How does a protein grip a surface built largely from prolines, glycines and aliphatic side chains? Such a site offers few charges to pair with, so a binder must fit against nonpolar groups while accommodating the polar backbone between them. That is the problem posed by this patch of loops and strands on a molybdopterin-dependent oxidoreductase from Actinomycetes.

The target sequence, which may be a single domain of the enzyme, is: MASTSAPTVPPLGGLPAGQVLLIGAVAHPEILTVAKLQTLPAHTETVTFKTGNGPETHTFTGPLLLDVLTQAGPQFDPTIKNDKLRYYVGVSATDSYRATVAYGEIDPGFENKEVLLAISQDGQSLATAGPRLVVPGDISGGRYVTNVNRVFFEKPPL

The starting design is a helical minibinder of 77 residues: QKVSDEEAIAILAALKGLFAAAKSGRNRMDPEGERRYLEALIQILERKIEETEDPRIRAAFRQLLREIREYMRRNSQ

Folding the sequences together gives this model.
Amino acid sequence: MASTSAPTVPPLGGLPAGQVLLIGAVAHPEILTVAKLQTLPAHTETVTFKTGNGPETHTFTGPLLLDVLTQAGPQFDPTIKNDKLRYYVGVSATDSYRATVAYGEIDPGFENKEVLLAISQDGQSLATAGPRLVVPGDISGGRYVTNVNRVFFEKPPL
Amino acid sequence: QKVSDEEAIAILAALKGLFAAAKSGRNRMDPEGERRYLEALIQILERKIEETEDPRIRAAFRQLLREIREYMRRNSQ
């Protein structure tokens, strides 16, 4: 008998390039298009991060990840003190690369990082291949997930 | 409140692709994961039916919704 430990997140597949499936502990799961992302307040950030080829500096434009989640209606339990601090956001690329952002990193009452789901990099549209996650303040670029096609919001067990 | 016909058609194509990938097993989901995934697609479809004004597009959403529900019924055991 073979034991497989499958991930709890939906697998990649079936979604056209440039679109993002938003699911999880949200009231309003959605397929996010560039047109939808453009309806949210835009933020522009210039960041530097280390890569295997040395530091890179880029300017990104897009909505805050917080605003993307907020419009989907995160389902927090008000009976649990600071329930939101138990949540994380999983961000996946078309090639299955994944990174996470804890909700407390982007919450205005806590770390308030201006994490973006960017739709433009250095003046060039990311609409064809998909948005890019931008994590200001990270030393290395490993959380700058390219070609994002899935955002999931997890409510851990109590 | 209302979406453009172009956006609705794009979302319909995406939902069809997501459902097809689930049916083929290419997504390799366990049964509980598949159920939650398909339930999310149903929620998206229900909202698009409400938001879409063009009756042909709305009918296409309803047809896909019926197909997903039928698939889940056949595979509920």
């Amino acid at each position: 008998m073979a034991s497989t430990s499958a991930p709890t997140v939906p697998p990649l597949g079936g979604l056209p390039a440039g679109q993002v499936l938003l699911i999880g502990a949200v009231a309003h799961p959605e397929i996010l298009t560039v047109a939808k992302l453009q309806t949210l307040p835009a933020h522009t950030e210039t960041v530097t991060f280390k890569t295997g080829n040395g530091p890179e500096t880029h300017t990104f434009t897009g909505p805050l990840l917080l605003d993307v989640l907020t419009q989907a209606g995160p389902q927090f339990d008000p009976t649990i003190k600071n329930d939101k601090l138990r949540y994380y956001v999983g961000v996946s690329a078309t090639d299955s690369y994944r990174a996470t952002v804890a909700y407390g990193e982007i919450d205005p009452g806590f770390e308030n990082k201006e994490v973006l789901l960017a739709i433009s990099q250095d003046g060039q549209s990311l609409a064809t291949a998909g948005p890019r996650l931008v994590v200001p303040g990270d030393i290395s670029g490993g959380r700058y997930v390219t070609n994002v096609n899935r955002v999931f919001f997890e409510k851990p067990p109590l | 409140q209302k979406v453009s016909d172009e956006e609705a058609i794009a979302i319909l194509a995406a939902l069809k692709g997501l459902f097809a990938a689930a049916k083929s097993g290419r997504n390799r989901m366990d049964p509980e994961g598949e159920r939650r995934y398909l339930e999310a697609l149903i929620q998206i479809l229900e909202r698009k039916i409400e938001e879409t004004e063009d009756p042909r597009i709305r009918a296409a959403f309803r047809q896909l919704l019926r197909e997903i529900r039928e698939y889940m019924r056949r595979n509920s055991q």

Every structure and every change in binding here is computed, with no measurement to confirm it.

At the start, the binder's first helix lays I11 and L15 against target I31, A14 against target P16, and L18 against target G14, L15 and L21. The following loop meets target P11, and the second helix gathers A40, Q43, I44 and R47 around target P29. Each mutant is made from the running best, initially this design, and its mutations are carried forward only if it scores above that parent.

What happens when L18N puts an amide in place of a leucine on the binder's first helix? Predicted affinity falls sharply. Where leucine rested against target G14, L15 and L21, asparagine only grazes L12, G13 and L21. The binder shifts, and its Q43 loses a hydrogen bond to the backbone of target A27. A short polar group is probably a poor match for these greasy surroundings.

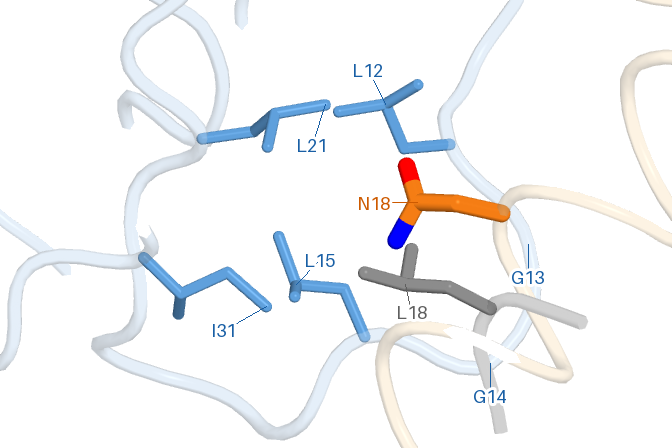
L18N is shown near target G14, L15 and L21, with the old side chain gray, the new one orange and target residues blue. In every panel, a dashed line is a polar contact in that particular model; a bond that most other predictions lack is treated as absent in the text.

How does the binder fare with A14L on its first helix and Q43V and I44K on its second? This mutant scores far below the running best. The original residues touched target P16, A27, P29 and E30, but the mutant cannot be placed reliably, so its contacts are unknown. Added bulk, a lost hydrogen bond and a charge beside a nonpolar surface are all plausible causes, and none can be singled out.

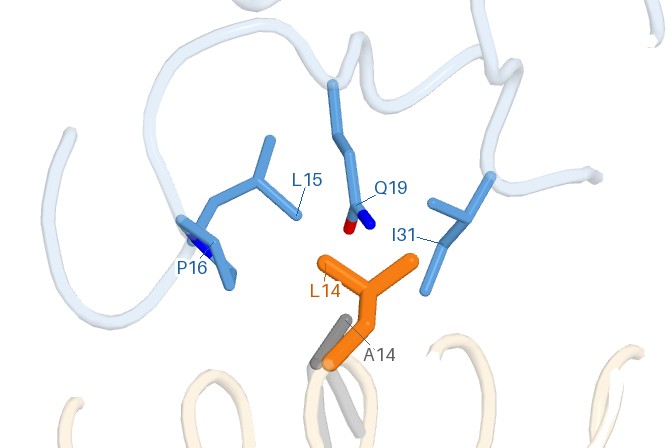
A14L is overlaid on the earlier design's pose, near target L15, P16, Q19 and I31.

What about A14K on its own? It is predicted to impair binding severely. Alanine set its methyl group against target P16, whereas the lysine mutant has no dependable bound arrangement. Its length, its charge or both may be hard to accommodate here.

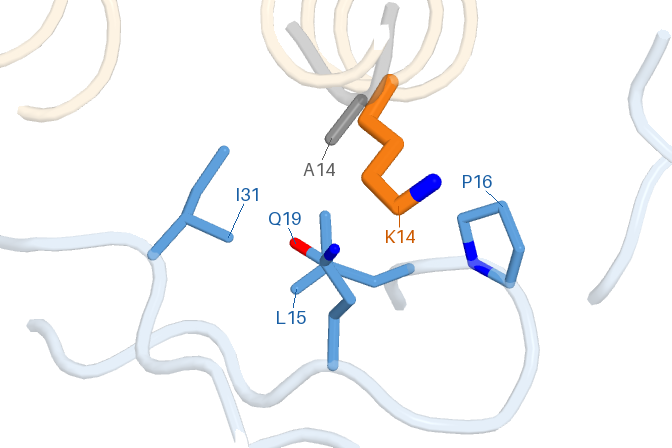
A14K is shown with target L15, P16, Q19 and I31.

Does the target distinguish leucine from its isomer in L18I? The mutation is expected to hurt. The binder moves, and isoleucine leans on target L12 in place of G14, L15 and L21. Staying hydrophobic costs less than the change to asparagine, but branching next to the backbone seems to fit less well than leucine's more distant fork.

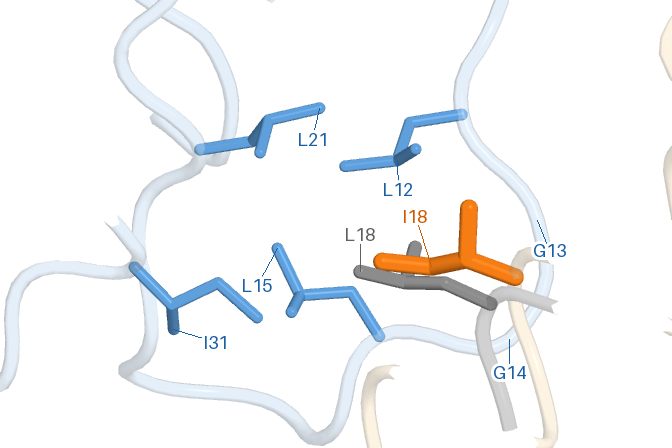
L18I is shown among target L12, G14, L15 and L21.

What follows if E7Q removes a charge early in the first helix? Predicted affinity falls. Neither glutamate nor glutamine keeps a consistent contact with the target in these models, and although the binder shifts, the contacts do not explain the loss.

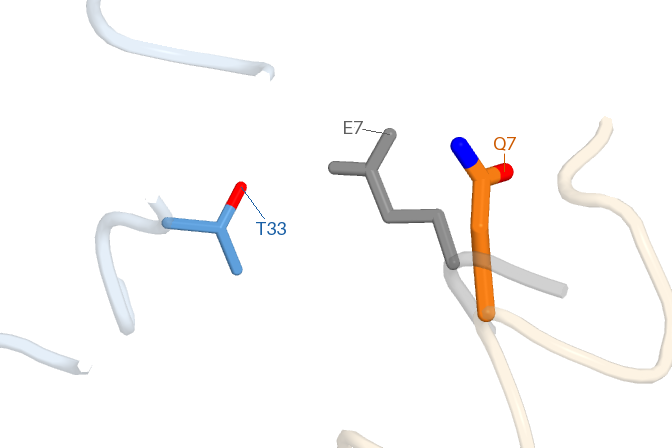
E7Q is shown beside target T33.

And if E7Y and A10V on the first helix come with D30F in the loop? The combination scores far below the running best. Binder Y7 gains a contact with target T33, V10 brushes target Q19 just as alanine did, and position 30 still has no regular partner. The binder also changes position. A new contact is evidently no guarantee of a better design, though the blame cannot be divided among these mutations.

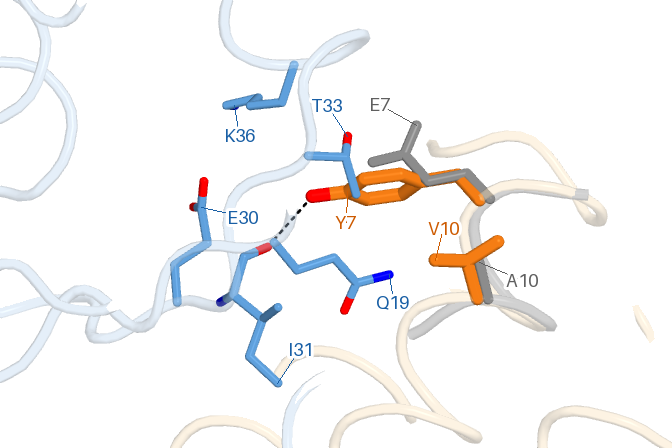
E7Y and A10V are shown with target Q19, I31 and T33.

What does an aromatic ring do on the second helix, with I44Y? Predicted affinity falls steeply. Isoleucine lay against target P29 and E30, and with tyrosine no trustworthy placement emerges. The longer, rigid ring may be too large for that space.

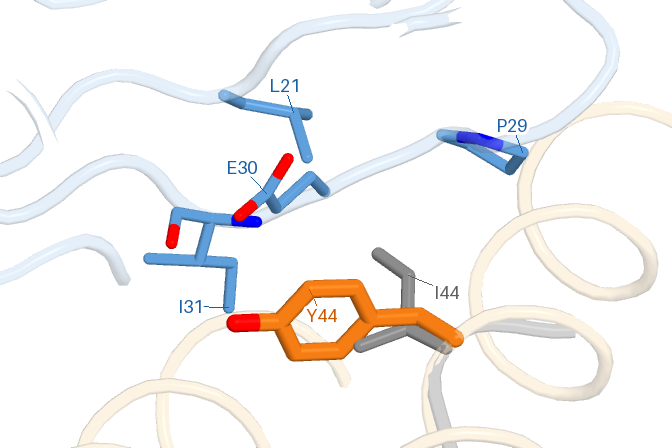
I44Y is overlaid on the earlier design's pose, near target L21, P29, E30 and I31.

What comes of removing a methyl group from the first helix with A14G? It is predicted to improve binding, and this mutant becomes the running best. Alanine's contact with target P16 gives way to light touches on target G14, L15, P16, Q19 and I31. Binder E7 now lies against target T33 and hydrogen bonds to it, while the backbone of binder A10 bonds to target Q19. Glycine usually costs a helix some stability, but here it probably allows a closer approach, which would also fit the poor results with lysine and the leucine-containing mutant.

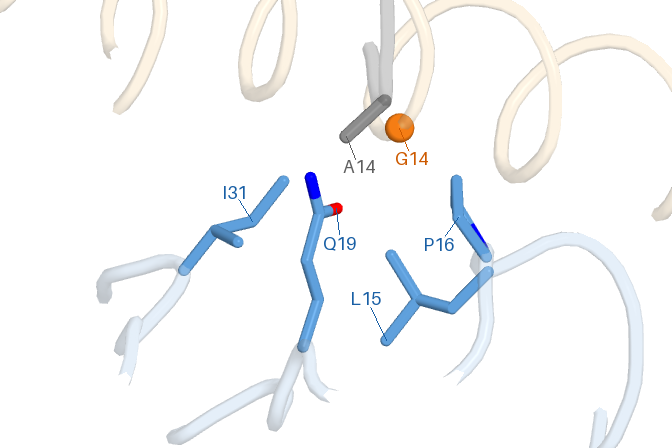
Binder A14G is shown facing target L15, P16, Q19 and I31.

How do the polar exchanges E7N, Q43R and R47K play out together? They are expected to hurt. Binder N7 keeps the hydrogen bond to target T33 but loses the packing against it. On the second helix, R43 engages target A27 and P29 as glutamine did, and K47 skims target H28 as arginine did. The shorter reach at position 7 may matter, but this mutant does not isolate it.

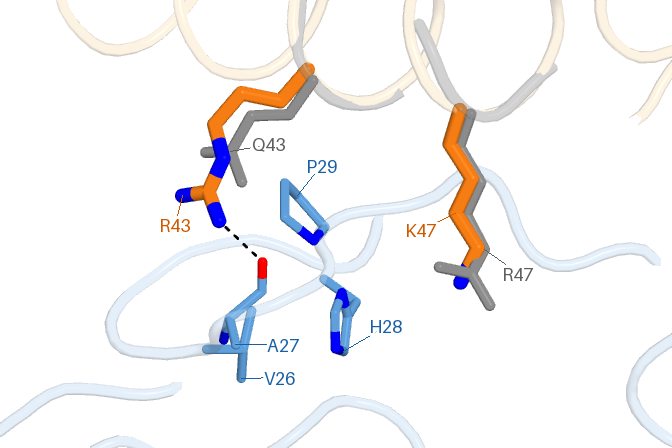
Q43R and R47K are shown with target A27, H28 and P29.

What of R26E in the loop, joined by G33E and Q43M on the second helix? Predicted affinity rises, and all three pass into the running best. Binder M43 gives up the hydrogen bond to target A27 but stays against P29, whose ring is a reasonable partner for a flexible nonpolar chain. Binder E26 now just reaches target P11 and G13, and position 33 remains without a lasting contact. Elsewhere, binder L18 and Y37 both pick up target L12. Broader nonpolar packing may explain the gain, which belongs to the mutations as a group.

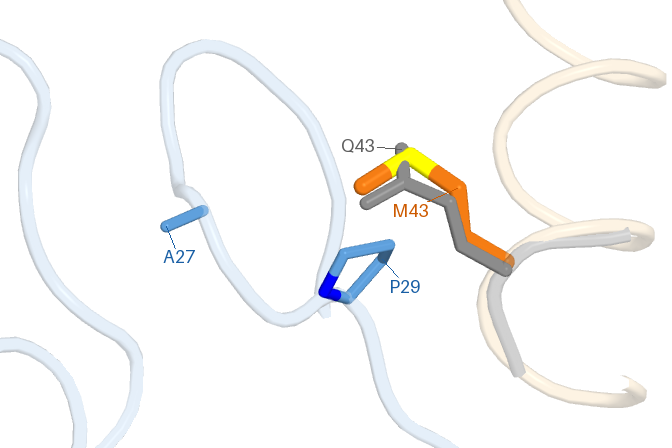
Q43M is shown beside target A27 and P29.

Does I57L, on the binder's third helix, make a difference? Predicted affinity is about unchanged, so isoleucine stays. Neither residue holds a contact with the target, and the binder seems to tolerate either isomer there.

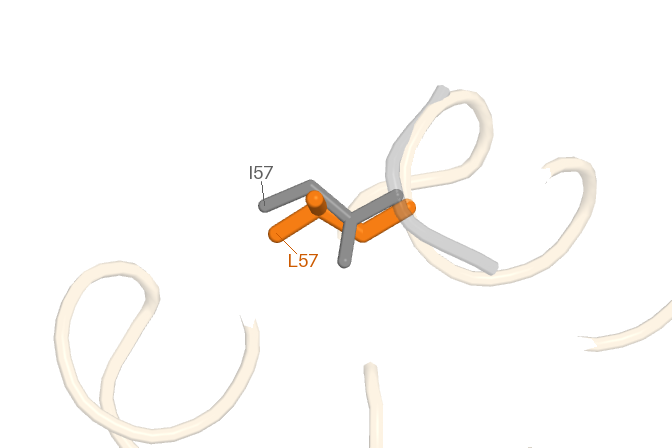
I57L is shown with no target residue close enough to draw.

What if M43L trades the new methionine for a branched chain? The mutant scores about level with the running best, and methionine is retained. Both side chains rest on target P29, suggesting that either supplies enough nonpolar surface.

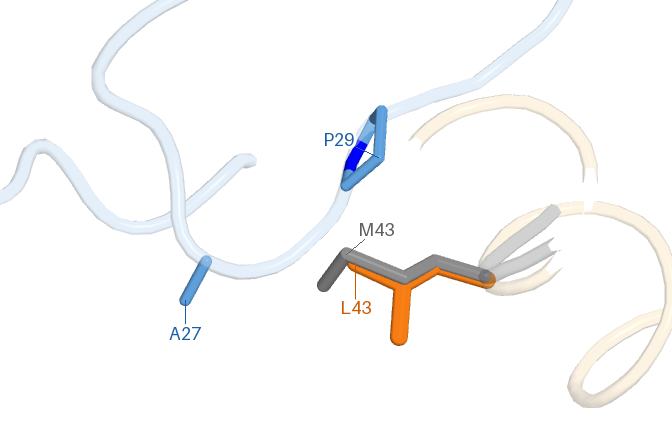
M43L is shown beside target A27 and P29.

How does the binder respond to G14Y on its first helix with N27W and M29I in its loop? These mutations are predicted to impair binding greatly. Tyrosine presses on target G13, G14, L15 and L21, but the binder is displaced and loses its hydrogen bonds to target T33 and Q19. Binder W27 exchanges asparagine's bond to the backbone of target G13 for faint contacts with T8 and V9, and position 29 stays unengaged. Bulk at binder position 14 is again a suspect, although the loop mutations may contribute.

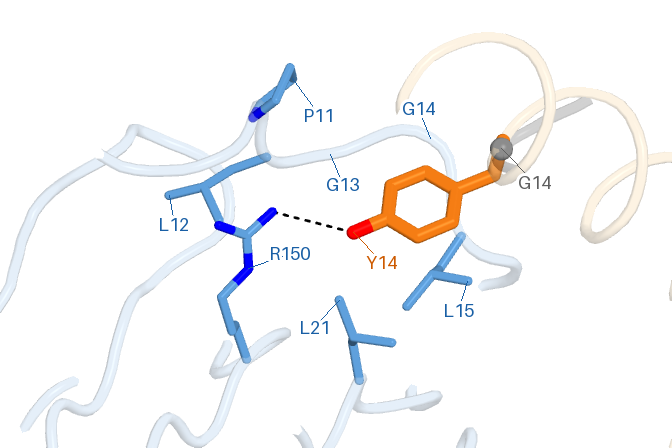
Binder G14Y is shown near target G13, G14, L15 and L21, with the old binder overlaid on the new pose.

What happens when M43L returns alongside D30H and R47S? Predicted affinity holds roughly steady, and the running best is unchanged. Binder L43 still covers target P29, loop position 30 has no stable partner either way, and serine drops arginine's contact with target H28. That contact appears dispensable, at least in this combination.

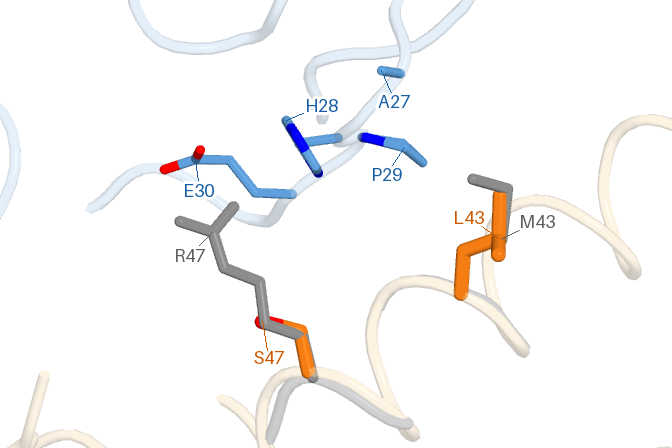
M43L and R47S are shown with target A27, H28, P29 and E30.

What does the loop mutation N27V do alone? It scores below the running best. Valine meets target P11, but its side chain cannot replace asparagine's hydrogen bond to the backbone of target G13. Binder E33 gains target T8, while packing is lost between binder E7 and target T33 and between binder L18 and target L12. The amide probably helps seat the binder by satisfying the exposed backbone of a glycine-rich loop.

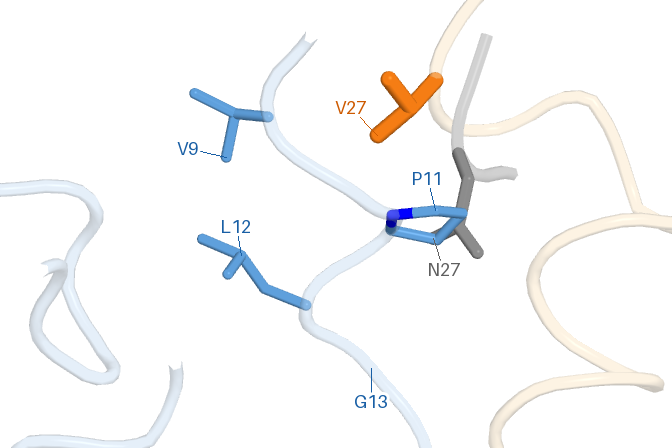
N27V is shown with target V9, P11, L12 and G13.

Where do D30S in the loop and Y37W and R47E on the second helix lead? Predicted affinity falls. Tryptophan keeps tyrosine's contact with target L12 and adds L21 and I23. Binder E47 only skirts target H28 and P29, where arginine lay against H28, and position 30 remains uninvolved. The wider packing brings no net benefit, and the contacts do not reveal which mutation is responsible.

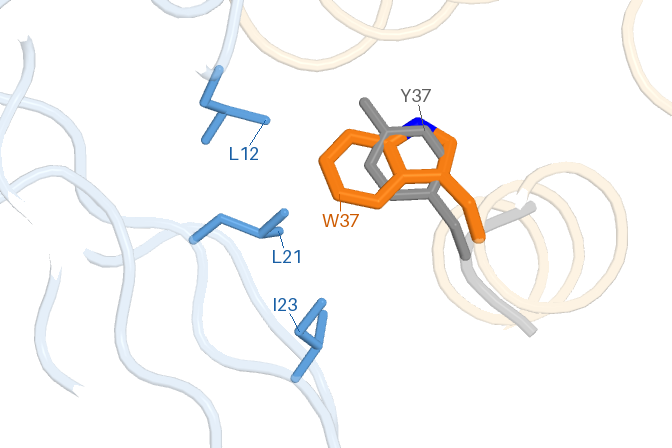
Y37W is shown with target L12, L21 and I23.

What is the effect of shortening a second-helix side chain with L45A? It is expected to help, and the mutant becomes the running best. Neither leucine nor alanine makes a persistent contact with the target, so the contacts offer no direct explanation. A change in how the binder's own helices settle is one possibility.

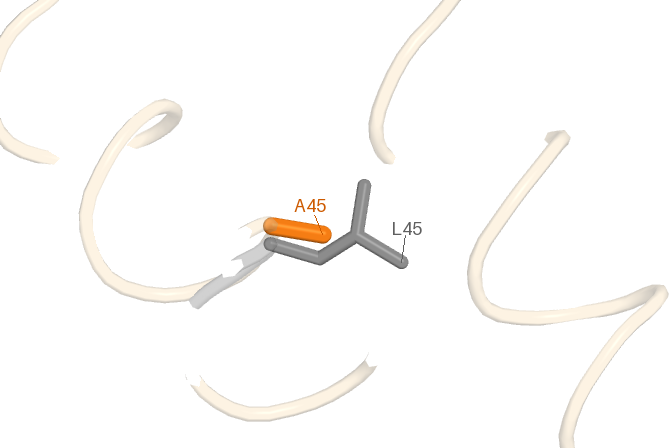
L45A is shown with no target residue near enough to appear.

The best design overall carries A14G, R26E, G33E, Q43M and L45A. It scores far above the starting design, and its interface is modelled with confidence.

Its sequence is: QKVSDEEAIAILAGLKGLFAAAKSGENRMDPEEERRYLEALIMIAERKIEETEDPRIRAAFRQLLREIREYMRRNSQ

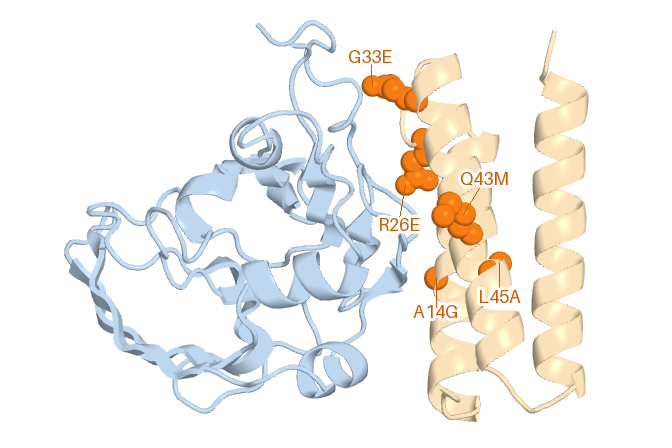
The whole final complex is shown with the target pale blue, the binder pale orange and side chains that differ from the start as orange spheres.

What, then, does this target want from a binder? The predictions favor a closely fitted nonpolar face. On the first helix, I11 and L15 cover target I31, A21 meets target G13, and L18 reaches target L12, L15, L21 and I31. On the second, A40 and I44 lie across target I23, P29 and E30, while methionine or leucine serves about equally at position 43 against target P29. Glycine is favored at binder position 14, apparently to let the helix come close, and alanine over leucine at position 45, for reasons that remain unclear.

Around that face, the predictions favor hydrogen bonds from binder E7 to target T33, from the backbone of binder A10 to target Q19, and from binder N27 to the backbone of target G13. They argue against large side chains at binder position 14, asparagine or isoleucine at 18, tyrosine at 44, and giving up the glutamate at 7 or the amide at 27. Extra bulk deserves particular caution, since every mutant that introduces tyrosine or tryptophan at this interface has lower predicted affinity, even when it gains contacts.